Editing a minibinder against a Lactobacillales DNA packaging protein

The target is a DNA packaging protein from Lactobacillales, or possibly one domain of it.

Target sequence: MAQLDDLKESLKIDGSDEDSVISGYLEAATQYVKGAVGDDNKFWNDEKVKPLFNIAVLSLAGAYYTYRIPIVDVQSYEIDLTLNSIIGQLRGMYALSESVNENA

Starting binder: SEEEAAAELSELISLFLEISGAEEPDKEDVEEFLSRAEKLKEEVEKQLDTPNRALMYFVLKLMIKYIREN

Predicted starting complex, target first:
């Protein structure tokens, strides 16, 4: 998966021994972001959204990996200030996408 | 402070979206983004002792990479 390779490159990880753990962090990060914003697949596939979405997921998963946060704890781990900045932008975009769809 | 860093990050995310969403982004906006983002990244990088600061670092690093490659 492209996100797995991108995260490994960013973290300078060679080999595949940790692919399962890293994929778990990516999945947890994805679930966190979508849960905080919304589940509409059309929104997440919008080309204007994808750059920030991918950055949010990759950066969150990178932080999880760097601090070796157990997968079961990632949903309860609080990174409020930075996440609020990213999630707030995505929530604003999501609300606008719903408004445009109703009026278009 | 972390509050000041978070406010700067929020502004940089807004600028990132403006640049990445444009077909022909303004060169002055790109230069401003890169200058401010690199400066904030350097400040955050000095003390990567919390998950929040690590997250800030990765967000900045990846935004800078995206803008330079696109």
């Amino acid at each position: 998966m492209a996100q797995l390779d991108d995260l490994k490159e960013s973290l300078k990880i060679d080999g595949s021994d940790e692919d399962s753990v890293i994929s778990g962090y990516l999945e947890a990060a994805t679930q966190y972001v979508k849960g905080a914003v919304g589940d509409d697949n059309k929104f997440w596939n919008d080309e204007k959204v994808k750059p920030l979405f991918n950055i949010a997921v990759l950066s969150l998963a990178g932080a999880y990996y760097t601090y070796r946060i157990p997968i079961v704890d990632v949903q309860s781990y609080e990174i409020d200030l930075t996440l609020n900045s990213i999630i707030g932008q995505l929530r604003g975009m999501y609300a606008l996408s719903e408004s445009v769809n109703e009026n278009a | 402070s972390e509050e000041e860093a978070a406010a700067e990050l929020s502004e940089l995310i807004s600028l990132f979206l403006e640049i990445s969403g444009a077909e022909e982004p303004d060169k002055e906006d790109v230069e401003e983004f890169l200058s401010r983002a690199e400066k904030l990244k350097e400040e955050v990088e000095k003390q990567l002792d919390t998950p929040n600061r690590a997250l800030m670092y990765f967000v900045l690093k990846l935004m800078i990479k995206y803008i330079r490659e696109n």

The structures and binding outcomes here are all computed predictions, with no measurements behind them.

The first variant, S10V + L17F, is predicted to be unfavorable for binding. The binder's V10 gains packing against target S85, and F17 meets the same target residues as the leucine: L52, Q89 and M93. However, binder I13 loses target L52, S85 and Q89, perhaps because the bulkier ring props helix 1 away. The starting design remains the parent, the best design so far, on which each variant is built.

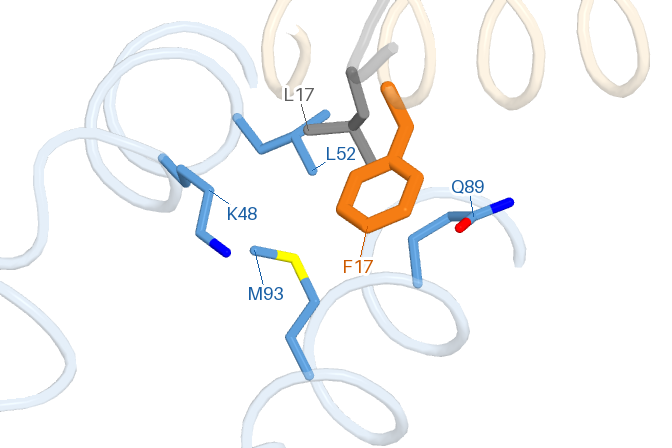
L17F beside target L52, Q89 and M93, with the old side chain gray, the new one orange and target residues blue. Here and below, any dashes link polar atoms that lie close in one sampled model; the discussion ignores those that don't recur across predictions.

The T50V + N52H variant is expected to bind on par with the parent. In the binder's loop, position 50 loses its backbone hydrogen bond to target Y67. In helix 3, H52 gives up the asparagine's hydrogen bonds to target T82 and rests against target E78 and I79. Those bonds appear replaceable.

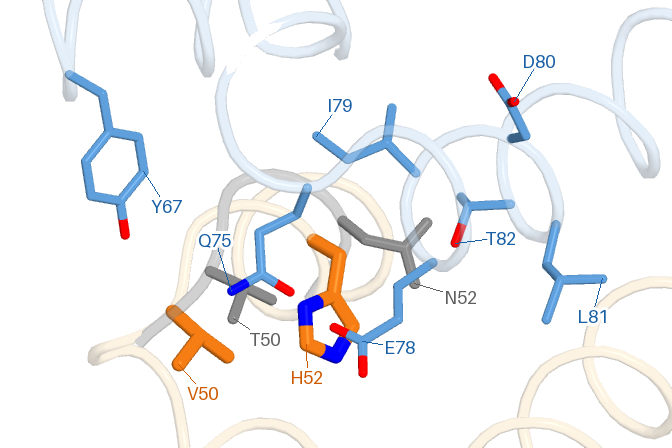
T50V + N52H near target Y67, E78, I79 and T82.

E2K + I13Q + N52I is predicted to leave complex formation unaffected. Binder Q13 loses the isoleucine's packing with target L52 and Q89 but hydrogen-bonds to target N84 and nearby backbone. Binder I52 trades bonds to target T82 for contact with target V74 and E78, while K2 finds no lasting partner. Gains and losses may cancel.

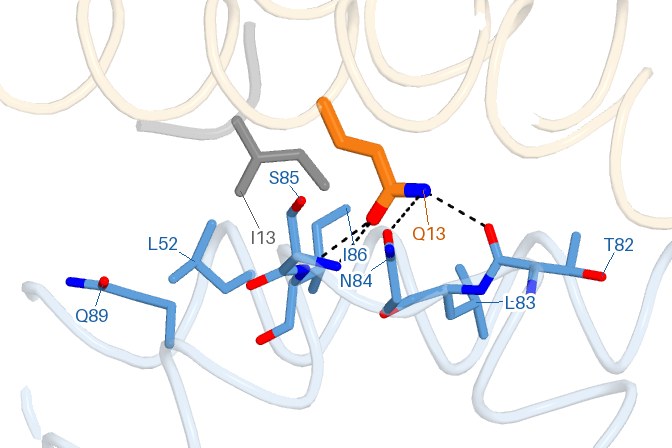
I13Q among target L52, T82, N84, S85 and I86.

In modelled binding, P51I + F58Q leaves the binder level with the parent. Binder I51 exchanges target Y67 for A63 and I69. Binder Q58 gives up the ring's contacts with target L11, G62 and A63, but hydrogen-bonds to target S10, which may compensate.

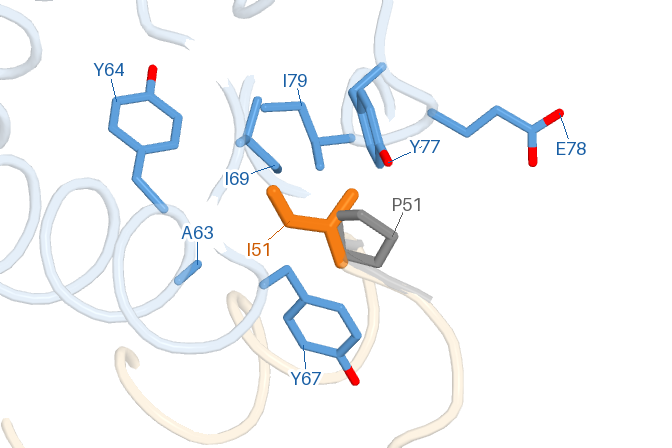
P51I beside target A63, Y67, I69 and Y77.

F58V + L62K is computed to be unfavorable for binding. The binder's short V58 reaches only target S59. Binder K62 forms a salt bridge with target D6 and a hydrogen bond with target S10, while still touching target I55 and L58. These polar links apparently cannot repay the thinner packing along helix 3.

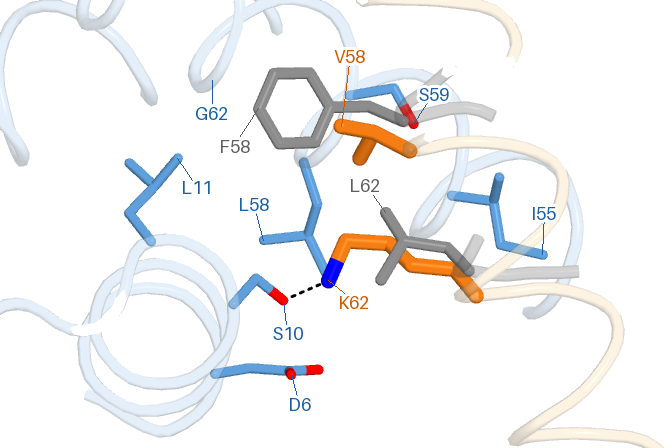
F58V + L62K near target D6, S10, L11 and S59.

The I13Y + N52H variant is expected to bind more weakly than the parent. Binder Y13 keeps target L52 and I86 but loses S85 and Q89, and binder S14 and L17 also release target Q89. Binder H52 only grazes target T82. Since N52H was tolerated earlier, the large tyrosine is the likelier cause.

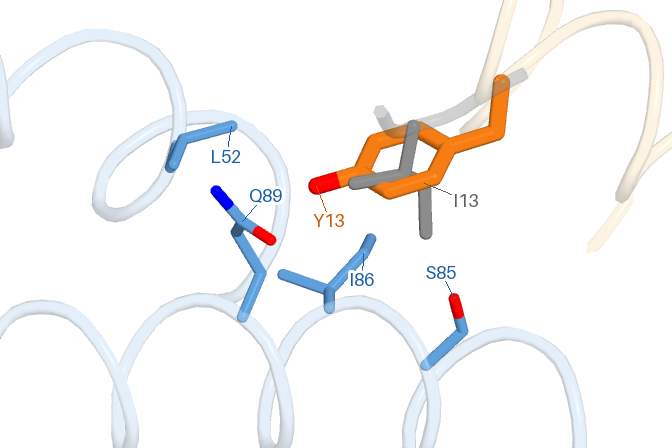
I13Y among target L52, S85, I86 and Q89.

A6S + S10V has no clear predicted effect on complex formation. Binder S6 settles against target L81, while V10, like the serine before it, only brushes target S85 and Q89. Binder I13 loses target S85 and I86 without evident net cost.

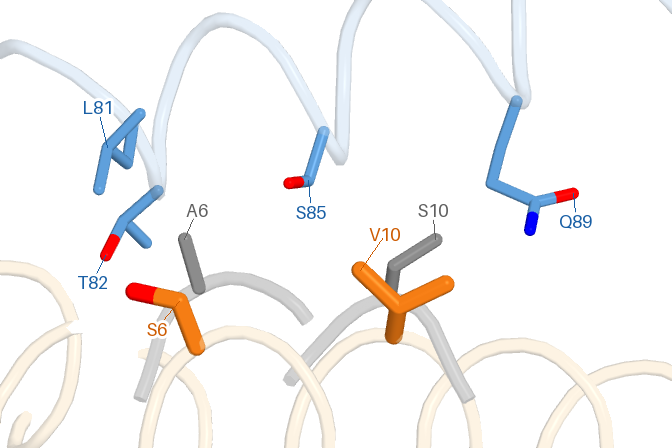
A6S + S10V near target L81, S85 and Q89.

In predicted binding, D49N + A54V + L55F makes the binder superior to the parent. Binder N49 gains a backbone hydrogen bond to target Y67. Binder V54 reaches target A63 and T66 as well as Y67, and F55 adds target I86 to the leucine's partners, S59, L60, I79, T82 and L83. Larger nonpolar side chains plausibly fill this largely hydrophobic surface better, though no single edit can be credited. All three carry forward.

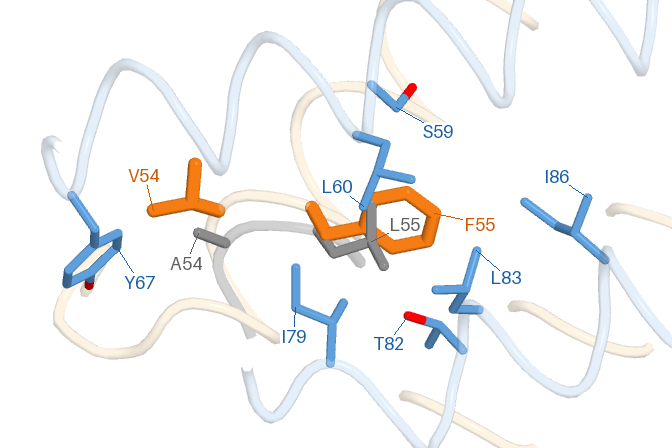
A54V + L55F among target L60, Y67, I79, L83 and I86.

S10V + F58L is predicted to be favorable for binding. Binder V10 now sits against target S85, and L58 keeps target L11, S59 and G62 while releasing target S10. Leucine may fit more easily beside the enlarged binder residues 54 and 55, but the contacts do not clearly explain the gain. This variant becomes the parent.

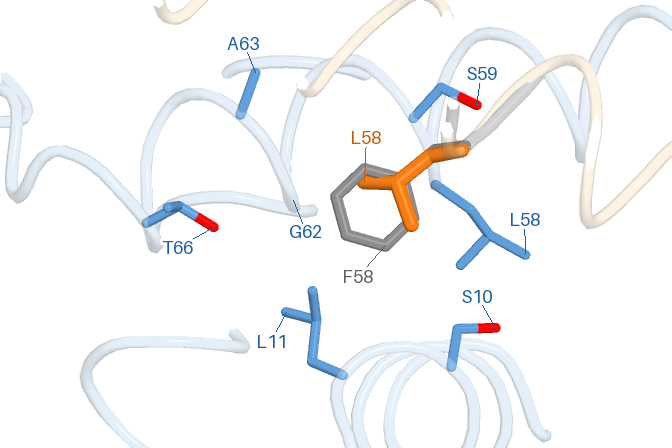
F58L beside target S10, L11, S59 and G62.

The F55Y + M56R variant is expected to show weaker binding than the parent. Binder R56 makes a salt bridge with target D80, but Y55 loses target I79, T82 and I86. A hydroxyl is costly to bury among nonpolar groups, which may force the ring out of position.

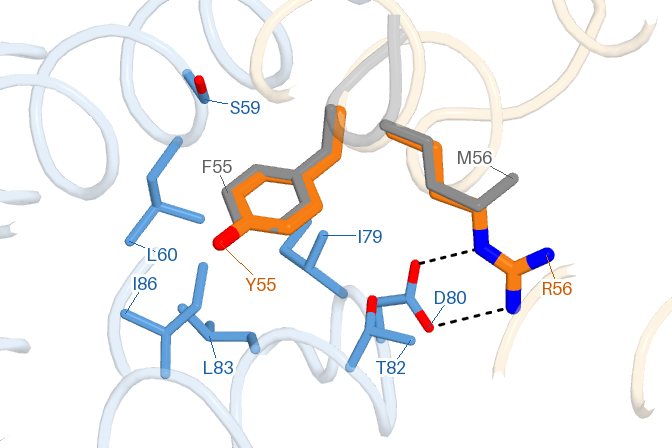
F55Y + M56R near target I79, D80, T82 and I86.

E3P + S14P + E18K is predicted to favor complex formation. Binder P14 loses the serine's hydrogen bond to target Q89, while binder I13 regains target L52. Binder positions 3 and 18 make no lasting contact before or after. A shift in helix 1 or the reduced negative charge might help, but the contacts leave the cause open. All three edits enter the parent.

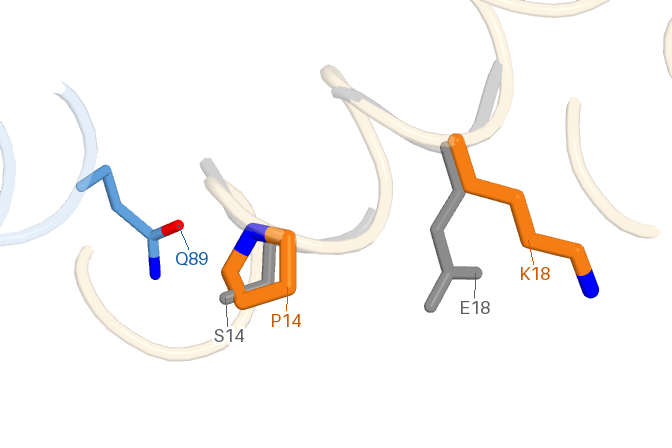
S14P + E18K with target Q89.

In modelled binding, F16T + P51Y + K61A makes the binder far inferior to the parent. Binder T16 loses the ring's packing with target P51 and I55, and neighboring L17 loses target L52 and Q89. Binder A61 drops the lysine's hydrogen bond to the backbone of target S10. Binder Y51 adds target A63 and I69, apparently too little to compensate.

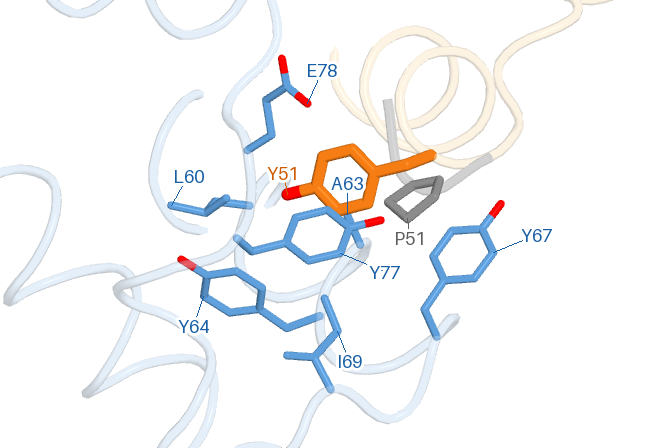
P51Y among target A63, Y67, I69 and Y77.

L9M + F16L + K65E is computed to be strongly unfavorable for binding. Binder M9 retains target T82, but L16 loses target P51 and scarcely reaches I55. Reversing the charge at binder position 65 removes a salt bridge with target E9. Both large losses so far involve replacing binder F16, suggesting that its ring is an anchor.

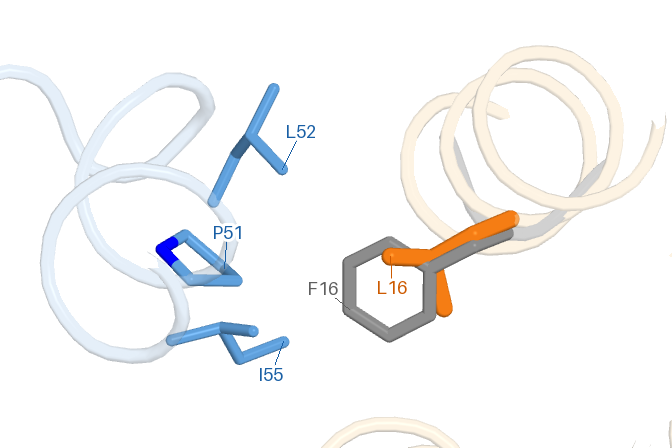
F16L beside target P51, L52 and I55.

The P51L + K61T variant is expected to bind about as well as the parent. Binder L51 adds target A63, I69 and I79, while T61 loses the bond to target S10. Tolerance at these two positions points further toward F16T as the cause of the earlier large loss.

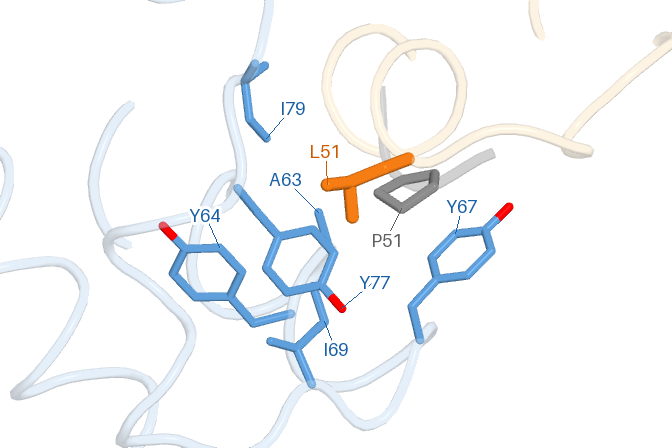
P51L among target A63, Y67, I69, Y77 and I79.

F16H + L62F is predicted to disfavor complex formation. Binder F62 keeps target I55 and L58 and adds S10, but H16 only skims target P51 and I55. A smaller, more polar ring probably suits that nonpolar patch poorly.

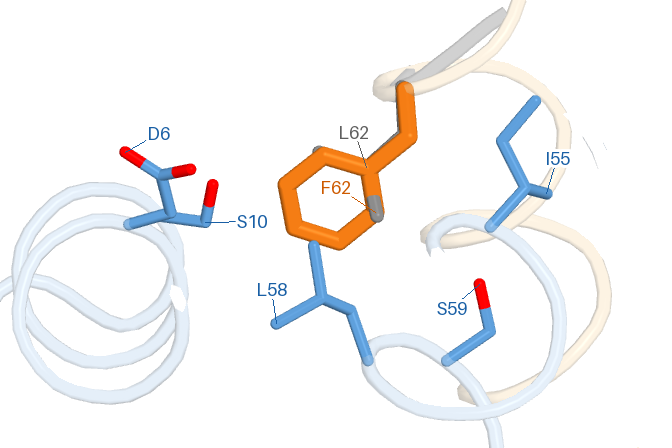
L62F near target S10, I55 and L58.

In computed binding, A6Q + L58S + L62W makes the binder inferior to the parent. Binder Q6 keeps target L81, while S58 hydrogen-bonds to target S59 but loses L11 and G62. Binder W62 extends to target D6 and S10, and binder L48 and N49 lose their backbone bonds to target Y67. Lost nonpolar packing, the tryptophan's bulk, or both could be responsible.

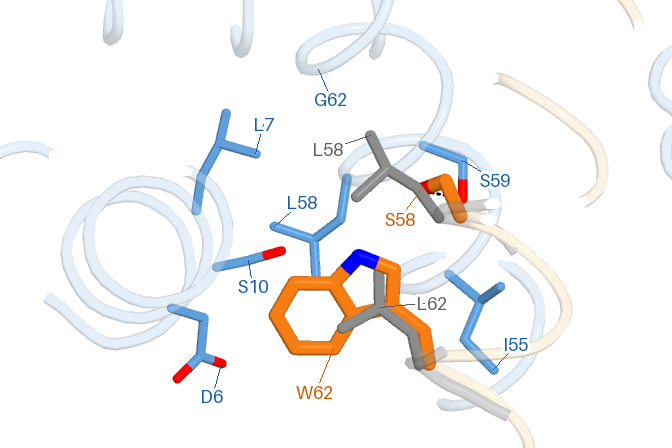
L58S + L62W near target D6, S10, S59 and G62.

L17M + F55L + M56S is predicted to be unfavorable for binding. Binder M17 exchanges target Q89 for M93, and S56 makes only glancing contacts. Restoring leucine at binder position 55 forfeits target I79 and I86, consistent with phenylalanine filling this site better.

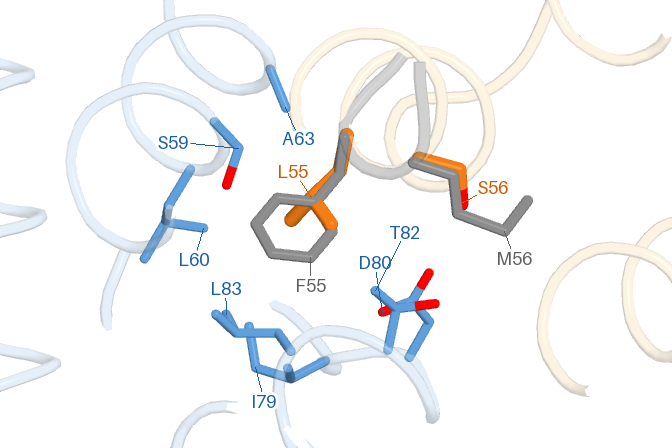
F55L + M56S among target L60, I79, D80, T82 and L83.

The N49D + L62A variant is expected to bind less tightly than the parent. Binder D49 loses the backbone hydrogen bond to target Y67, and the small A62 keeps target I55 but no longer reaches target L58. Either loss could matter.

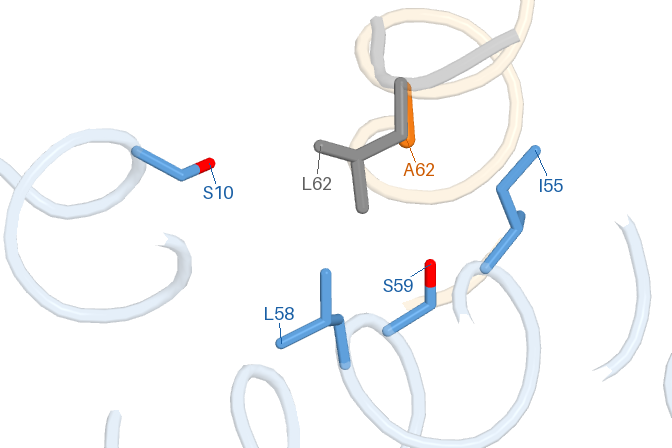
L62A beside target I55, L58 and S59.

The best design is the parent established by E3P + S14P + E18K, which also carries D49N + A54V + L55F and S10V + F58L. It is predicted to bind far better than the starting design, with a confidently modelled interface.

Final binder: SEPEAAAELVELIPLFLKISGAEEPDKEDVEEFLSRAEKLKEEVEKQLNTPNRVFMYLVLKLMIKYIREN

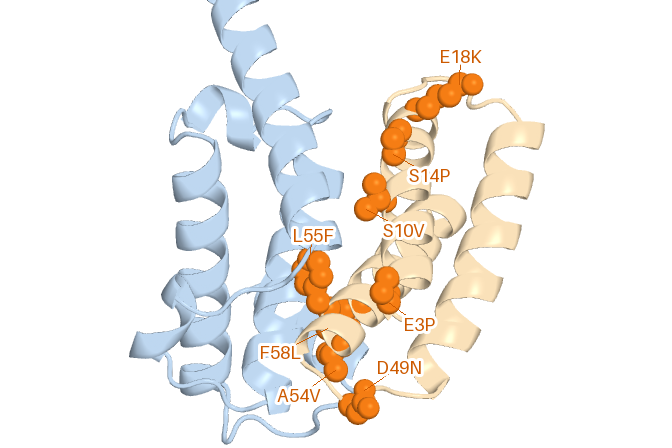
The final complex, with the target pale blue, the binder pale orange and side chains that differ from the start as orange spheres.

The predictions favor a nonpolar face of well-sized side chains, although every preference is inferred from combined edits. Phenylalanine is preferred at binder position 16, against target P51 and I55, and at position 55, among target L60, I79, L83 and I86. Aliphatic binder residues support these rings: I13 and L17 at target L52, V54 at target A63 and Y67, L58 at target L11 and G62, and L62 at target I55 and L58. Around them, the favored design keeps backbone hydrogen bonds from its loop, including N49, to target Y67, and a lysine at 65 opposite target E9. Binder positions 51, 52 and 61 appear more forgiving.

The predictions argue against smaller or more polar residues at binder position 16, tyrosine or leucine at 55, aromatic rings at 13 and 17, very short side chains at 58, and departures from leucine at 62. They also discourage trading nonpolar packing for a new salt bridge.